A site that mixes acidic loops with aromatic and histidine side chains poses two chemical problems at once: a binder must cover the rings, and it must do so without stranding charged groups away from water or a polar partner. Here that site belongs to a CENP-V/GFA domain-containing protein from Rhodobacterales, and the binder is a nanobody. All structures and outcomes below come from computation, and no affinity has been measured.

Target sequence: MTQSPISGRCLCGACRFTLTGPPNWIGHCCCESCRRATASPYTTWIGQPNGTWKLTGPISTYASSPGRTRGFCTTCGTPMFYETHEAPEERHFYAALLNHPDEINPTEVYHKDEQLGWAHP

Starting nanobody: QVQLVESGGGLVQPRGSLRLSCAASGFTSNLYRMSWYRQAPGKEREMVSTIYPQTGRTNYSDSVKGRFTISRDNAKNTVYLHMNSLKPEDTAVYYCNALDLSESPWGQGTQVTVSS

Computed backbone of the complex, before any changes:
């Protein structure tokens, strides 16, 4: 309740977000979809309850499958969020985009069985 | 693959109580969210309650808030729905759902009937 808002931005700065309460969860995801969506060996999600985040700037979306949407900055292409109808109560933000990323310490790893052998979270 | 088995449904009188259980097995990944949904005849399936095992955070639909409680027994890989002050409009098939970021398996459902 007394925590300062956590904030982040895309590469070019045109898209910005704030998170104003504790997340439902934070974790590393090693699944193939997460790797392809970010061109990275894994990504770190923040599952943020609706009503506790704000996102501004030019967003484009991609419907990766029925009920699943990925948002990215129209200007620079930075992946900004992921949503699924299977978890309609939250939006998933990328922890790597935080302005102060060292203020979190996620340790949980999801889809560890899909982890690349040369890159470990 | 994850298998989810609901139990504990039945016939109950108005203002009564019931506890549903969902036993999960077959994990190959951590589950970061477990939920209860329900579907009454002729209606769409709707969320009832959700729990996030990592943080212990919970969420409830407005229609059950204050009457239902979701909880999890980490040692047994089991989630519960404690239902109090039951009403006829709570009559539905209740489904357990788990999410591991890519797959969202469902249980077979357990019937709850609140007599009017």
């Amino acid at each position: 309740m007394t925590q300062s808002p956590i904030s982040g931005r895309c590469l070019c700065g045109a898209c910005r977000f704030t998170l104003t309460g504790p997340p439902n969860w934070i974790g590393h995801c090693c699944c193939e979809s997460c790797r392809r969506a970010t061109a990275s060996p894994y990504t770190t999600w923040i599952g943020q309850p609706n009503g506790t985040w704000k996102l501004t700037g030019p967003i484009s979306t991609y419907a990766s499958s029925p009920g699943r949407t990925r948002g990215f900055c129209t200007t620079c292409g930075t992946p900004m969020f992921y949503e699924t109808h299977e978890a309609p109560e939250e939006r998933h933000f990328y922890a790597a985009l935080l302005n102060h990323p060292d203020e979190i310490n996620p340790t949980e790893v999801y889809h560890k069985d899909e982890q690349l052998g040369w890159a470990h979270p | 693959q994850v298998q989810l088995v609901e139990s504990g449904g039945g016939l109950v009188q108005p203002r009564g109580s019931l506890r549903l259980s969902c036993a999960a097995s077959g994990f190959t990944s951590n589950l970061y969210r477990m939920s209860w949904y329900r579907q009454a005849p002729g209606k769409e399936r709707e969320m009832v309650s959700t729990i996030y095992p990592q943080t212990g955070r919970t969420n409830y639909s407005d229609s059950v808030k204050g009457r239902f409680t979701i909880s999890r027994d980490n040692a047994k890989n089991t989630v519960y729905l404690h239902m109090n002050s039951l009403k006829p409009e709570d009559t539905a098939v209740y489904y357990c759902n788990a999410l591991d970021l890519s797959e969202s398996p469902w249980g077979q459902g357990t019937q709850v009937t609140v007599s009017s």

Numbering runs sequentially along each chain and follows no antibody scheme. Each round modifies the incumbent, the best design so far, and is judged against it. Substitutions are always in the binder.

## Round 1: Y52A

Y52A, in CDR2, is predicted to be deleterious. It reduces a large aromatic side chain to a methyl group, but neither the starting design nor the variant is placed reliably on the target, so contacts cannot explain the result. The start remains the incumbent.

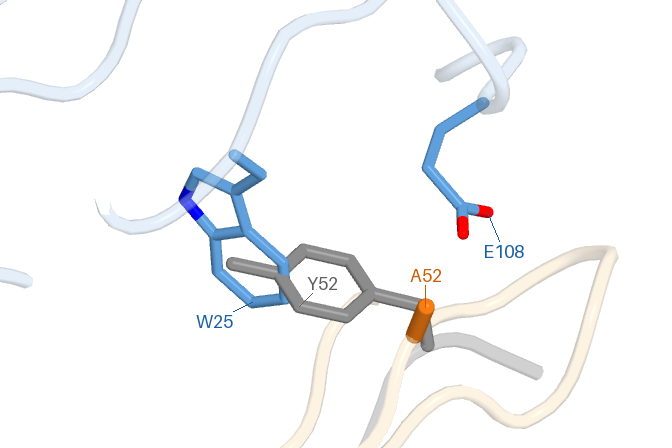
Y52A near target W25 and E108, with the old binder laid onto the new pose; close-ups show the old side chain in gray, the new one in orange and target residues in blue. Dashes in these pictures mark polar contacts in a single prediction; a bond that most other predictions lack is treated as absent in the text.

## Round 2: L99V

The CDR3 substitution L99V is predicted to be beneficial and is kept. The design now has a credible binding mode, in which V99 just grazes target E86. So light a contact hardly explains the gain; the shorter, β-branched valine may instead help shape the base of the loop.

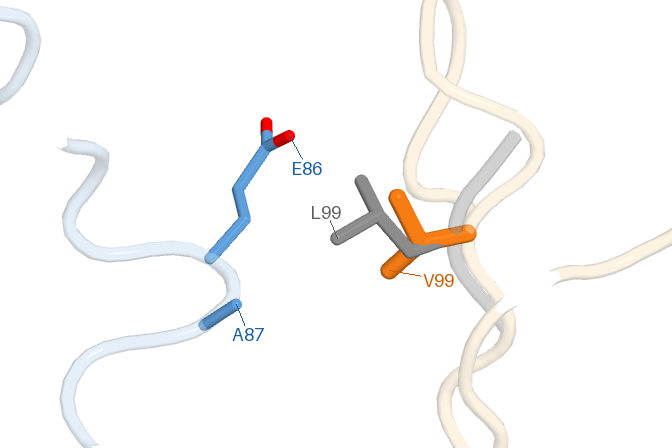
L99V beside target E86 and A87.

## Round 3: D100T

For D100T, also in CDR3, the prediction is strongly deleterious. Binder D100 hydrogen-bonds to target H111 through backbone, and the variant has no dependable pose. Threonine could in principle make the same bond, so the cause may be a change in loop conformation. D100 stays.

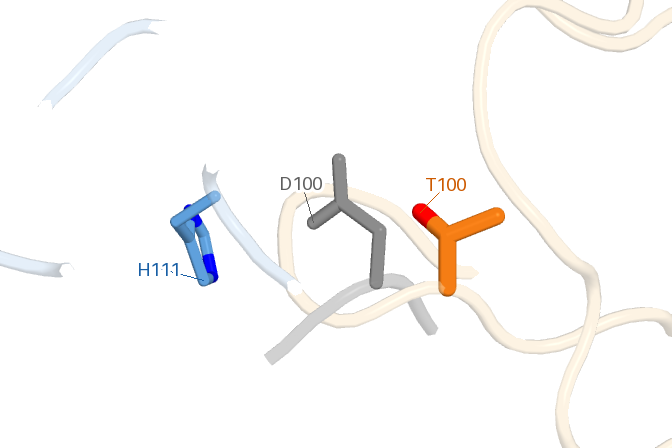
D100T beside target H111.

## Round 4: N30K, Y52A, D100T

Together, N30K, Y52A and D100T are predicted to be highly deleterious. In the incumbent, CDR1's N30 hydrogen-bonds to target E108 and lies against Y110. Binder Y52 rests on target N24, W25 and E90 and hydrogen-bonds to E89 and E90, while D100 has its backbone bond to H111. The variant cannot be placed with confidence and is dropped. D100T is damaging alone on this incumbent, so little is learned about the lysine.

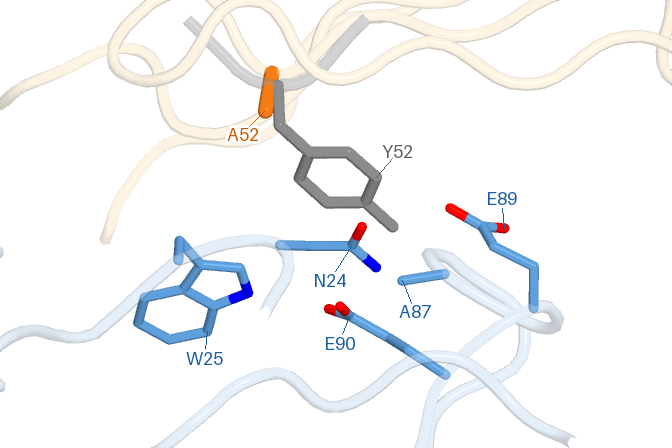
Y52A with target N24, W25, A87, E89 and E90, the variant laid onto the earlier design's pose.

## Round 5: Y52Q, L101I, S102K

Combining Y52Q with L101I and S102K in CDR3 gives a sharply deleterious prediction. Binder L101 sits in a largely hydrophobic patch of target W25, C29, W45 and Y110, and S102 lies against H111 with a backbone hydrogen bond to it. No convincing pose survives. Glutamine lacks the tyrosine ring, isoleucine branches closer to the backbone and lysine adds length and charge, and any of these could be responsible. None is kept.

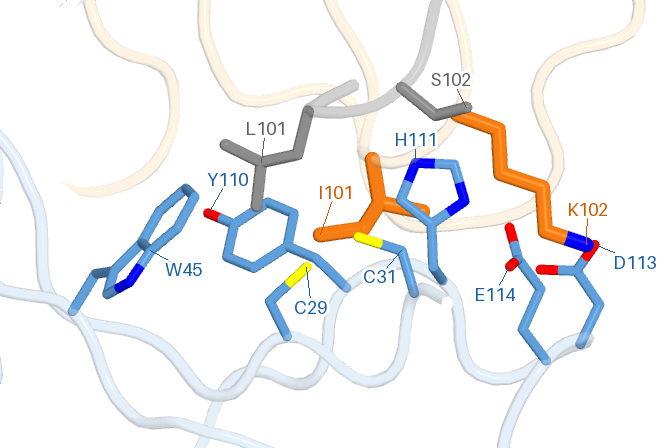
L101I and S102K near target C29, W45, Y110 and H111, the variant laid onto the earlier design's pose.

## Round 6: Y52A

Made alone on the L99V incumbent, Y52A is predicted to be strongly deleterious and is set aside. Alanine can reproduce neither the ring's packing on target N24, W25 and E90 nor the hydrogen bonds to E89 and E90, and the pose becomes uncertain. This version of the binder appears to depend on those contacts.

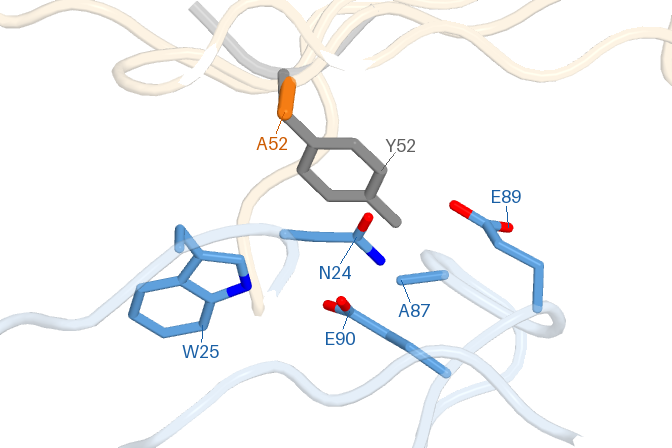
Y52A among target N24, W25, A87, E89 and E90, the variant laid onto the earlier design's pose.

## Round 7: L31P, Y52A, L101M

The combination of L31P in CDR1, Y52A and L101M is predicted to be beneficial, and all three carry forward. P31, like the leucine before it, only brushes target Y110. A52 retains just the contact with N24. M101 keeps W25, C29 and W45 and exchanges Y110 for H111.

Neighboring contacts shift too. Binder Y32 gains packing on target H92, R33 on E89 and V99 on E86, while N30 loses its packing on Y110 and D100 its backbone bond to H111. Flexible methionine may fit the hydrophobic patch better, or proline may stiffen CDR1, but neither is tested alone. Evidently the cost of losing Y52 depends on its surroundings.

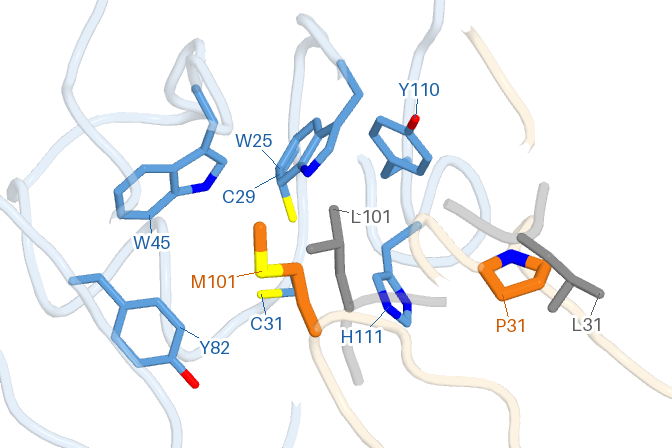
L101M and L31P with target W25, C29, W45, Y110 and H111.

## Round 8: T28S, Y32P, S104T

A heavily deleterious result is predicted for T28S and Y32P in CDR1 with S104T in CDR3. Binder T28 is at the fringe, near target D113, and S104 leans on E86, whereas Y32 spans W25, A87, H92 and Y110. The variant has no reliable placement and is discarded. Trading that broad ring for proline is the likeliest cause, though it is not isolated.

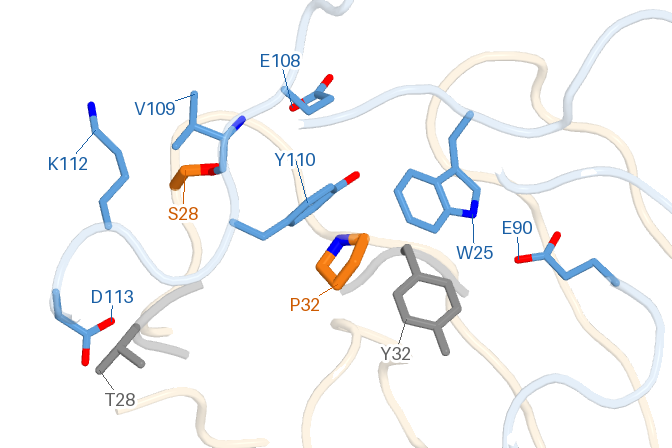
Y32P and T28S near target W25, E90, Y110 and D113.

## Round 9: N30H

N30H, in CDR1, is predicted to be strongly deleterious. The asparagine hydrogen-bonds to target E108, and with histidine the pose is no longer trustworthy. Histidine can also donate a hydrogen bond, so the bulk or geometry of its ring is probably the obstacle. N30 is retained.

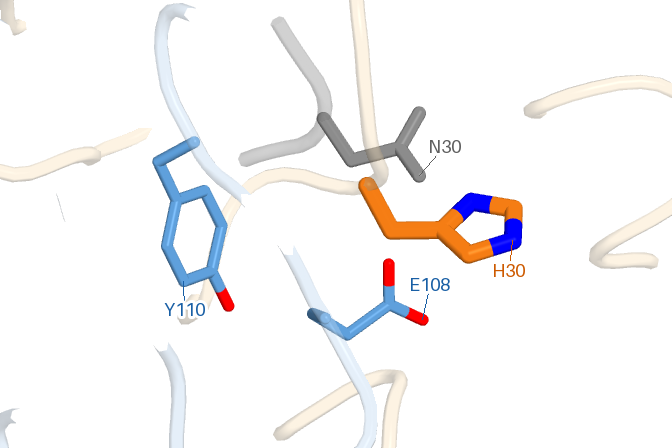
N30H beside target E108 and Y110.

## Round 10: R33W

Another CDR1 substitution, R33W, comes out as highly deleterious in prediction. Binder R33 forms a salt bridge with target E89, hydrogen-bonds to the backbone of E86 and packs against A87 and E89. Tryptophan offers this acidic loop no positive charge, which plausibly explains why the variant finds no settled pose. The arginine stays.

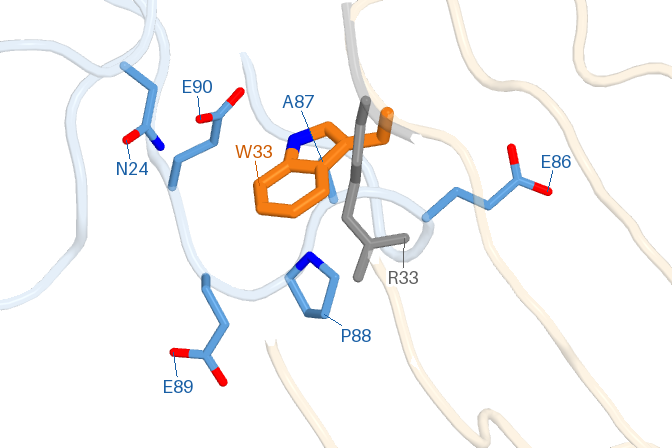
R33W at the target loop carrying E86, A87, P88, E89 and E90.

## Round 11: S29A, R33Y, S102D

S29A, R33Y and S102D are jointly predicted to be very deleterious. Binder S29, in CDR1, touches target H111 and hydrogen-bonds to its backbone, and S102 also bonds to H111. The variant removes both serine hydroxyls and R33's salt bridge, and adds a negative charge facing an acidic surface. It lacks a credible pose and is dropped. The result is consistent with a need for arginine at 33, without proving it.

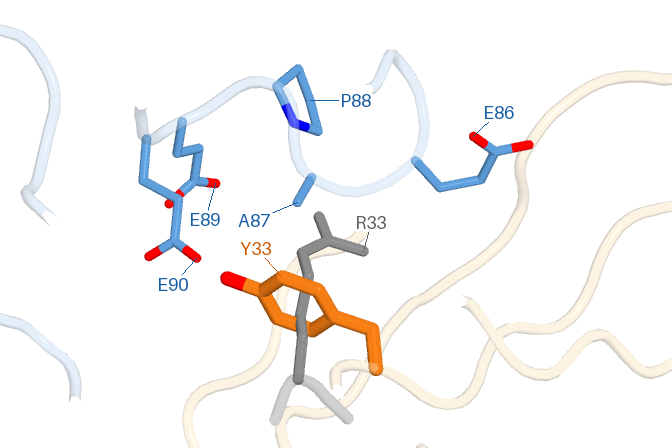
R33Y facing target E86, A87, P88, E89 and E90.

## Round 12: M101P

M101P in CDR3 is predicted to be severely deleterious. Methionine reaches target W25, C29, W45 and H111, and with proline the complex cannot be modelled confidently. Proline is probably too short for this patch, and it also constrains the backbone and removes its NH. M101 remains.

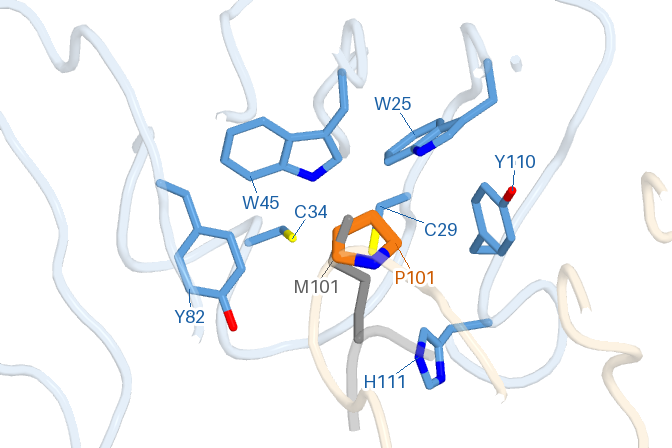
M101P with target W25, C29, W45, Y110 and H111.

## Round 13: S29G, Y32D, A52G

The prediction for S29G, Y32D and A52G together is strongly deleterious. The glycines strip the side chains that meet target H111 and N24 and may loosen both loops. Aspartate puts a charge where Y32 covers W25, A87, H92 and Y110. No reliable pose remains, the blame cannot be divided, and the incumbent stands.

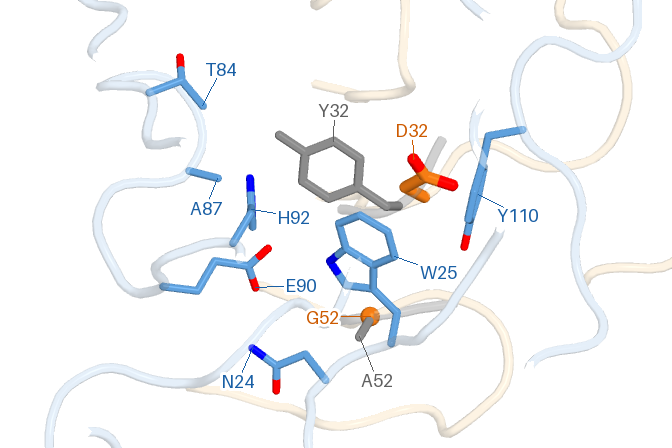
Y32D and A52G near target N24, W25, A87, H92 and Y110, the variant laid onto the earlier design's pose.

## Round 14: D100T

On the present incumbent, D100T is predicted to be beneficial and is adopted. Both aspartate and threonine make only glancing contact with target H111. Binder M101 gains a backbone hydrogen bond to H111, while S102 loses its bond to that residue. In round 3 the same substitution disturbed a position that was itself bonded to H111. That bond has been absent since round 7, which may leave the loop free to adjust.

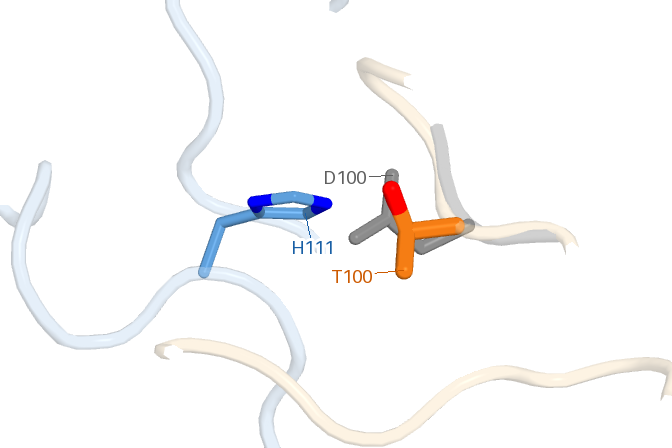
D100T next to target H111.

## Round 15: T100I

T100I is predicted to be strongly deleterious and is not kept. Isoleucine, like threonine, scarcely meets target H111, and the differences lie elsewhere. Binder M101 gains packing on Y110 and S102 regains its bond to H111, but S29 loses packing on H111, and Q54 in CDR2 loses hydrogen bonds to E108 and Y110. The larger, nonpolar side chain may shift the binder enough to sacrifice these more valuable contacts.

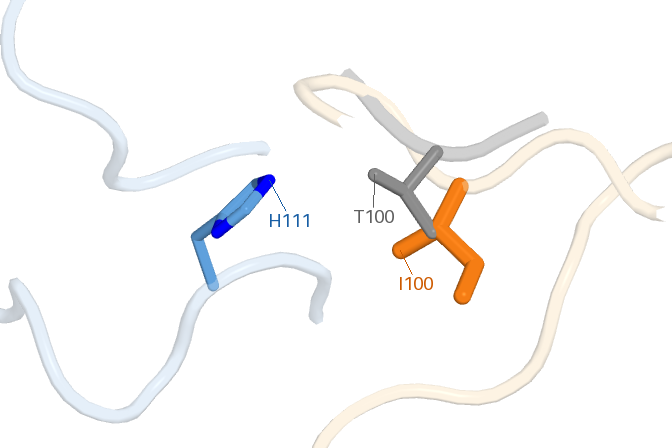
T100I next to target H111.

## Round 16: S104G

With S104G in CDR3, the predicted effect is highly deleterious. Serine rests against target E86, and the glycine variant has no dependable pose. Loss of that contact, added loop flexibility or both may be responsible. S104 stays.

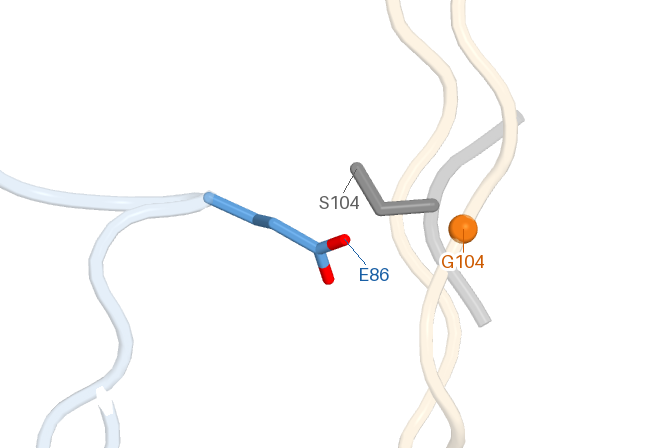
S104G beside target E86.

## The resulting design and the site's preferences

The best design is the round 14 incumbent, carrying L31P, Y52A, L99V, D100T and L101M. It is predicted to be far better than the start, although its modelled interface is only moderately confident.

Final nanobody: QVQLVESGGGLVQPRGSLRLSCAASGFTSNPYRMSWYRQAPGKEREMVSTIAPQTGRTNYSDSVKGRFTISRDNAKNTVYLHMNSLKPEDTAVYYCNAVTMSESPWGQGTQVTVSS

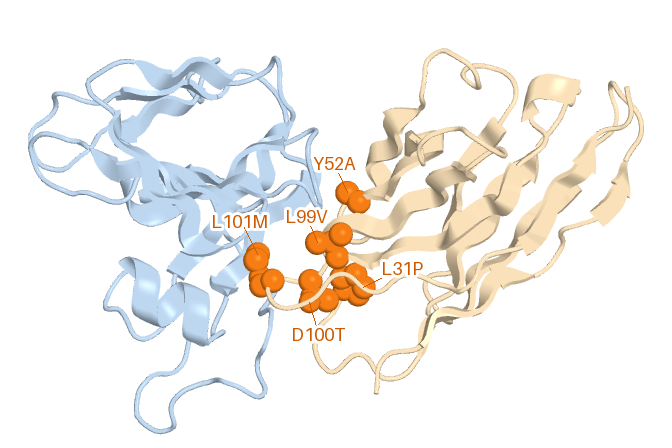
The whole final complex, with the target in pale blue, the binder in pale orange and side chains that differ from the start as orange spheres.

The predictions favor a long, flexible hydrophobic side chain at binder position 101, against target W25, C29, W45 and H111. They also favor keeping the aromatic Y32 over W25, A87, H92 and Y110, though it is only ever replaced alongside other substitutions. The acidic loop is best met by R33, paired with target E89, while binder V99 and S104 rest on E86.

Polar residues complete the modelled interface. Binder S29 bonds to the backbone of target H111, N30 to E108, and Q54 to E108, Y110 and the backbone of I26. Binder T55 and R57 bond to target N24; like Q54, they are never varied. Alanine at 52 and threonine at 100 are favored only in context, the first arriving with P31 and M101 and the second after them.

The predictions argue against aromatic replacements for N30 or R33, proline at 101, isoleucine at 100 and glycine at 104.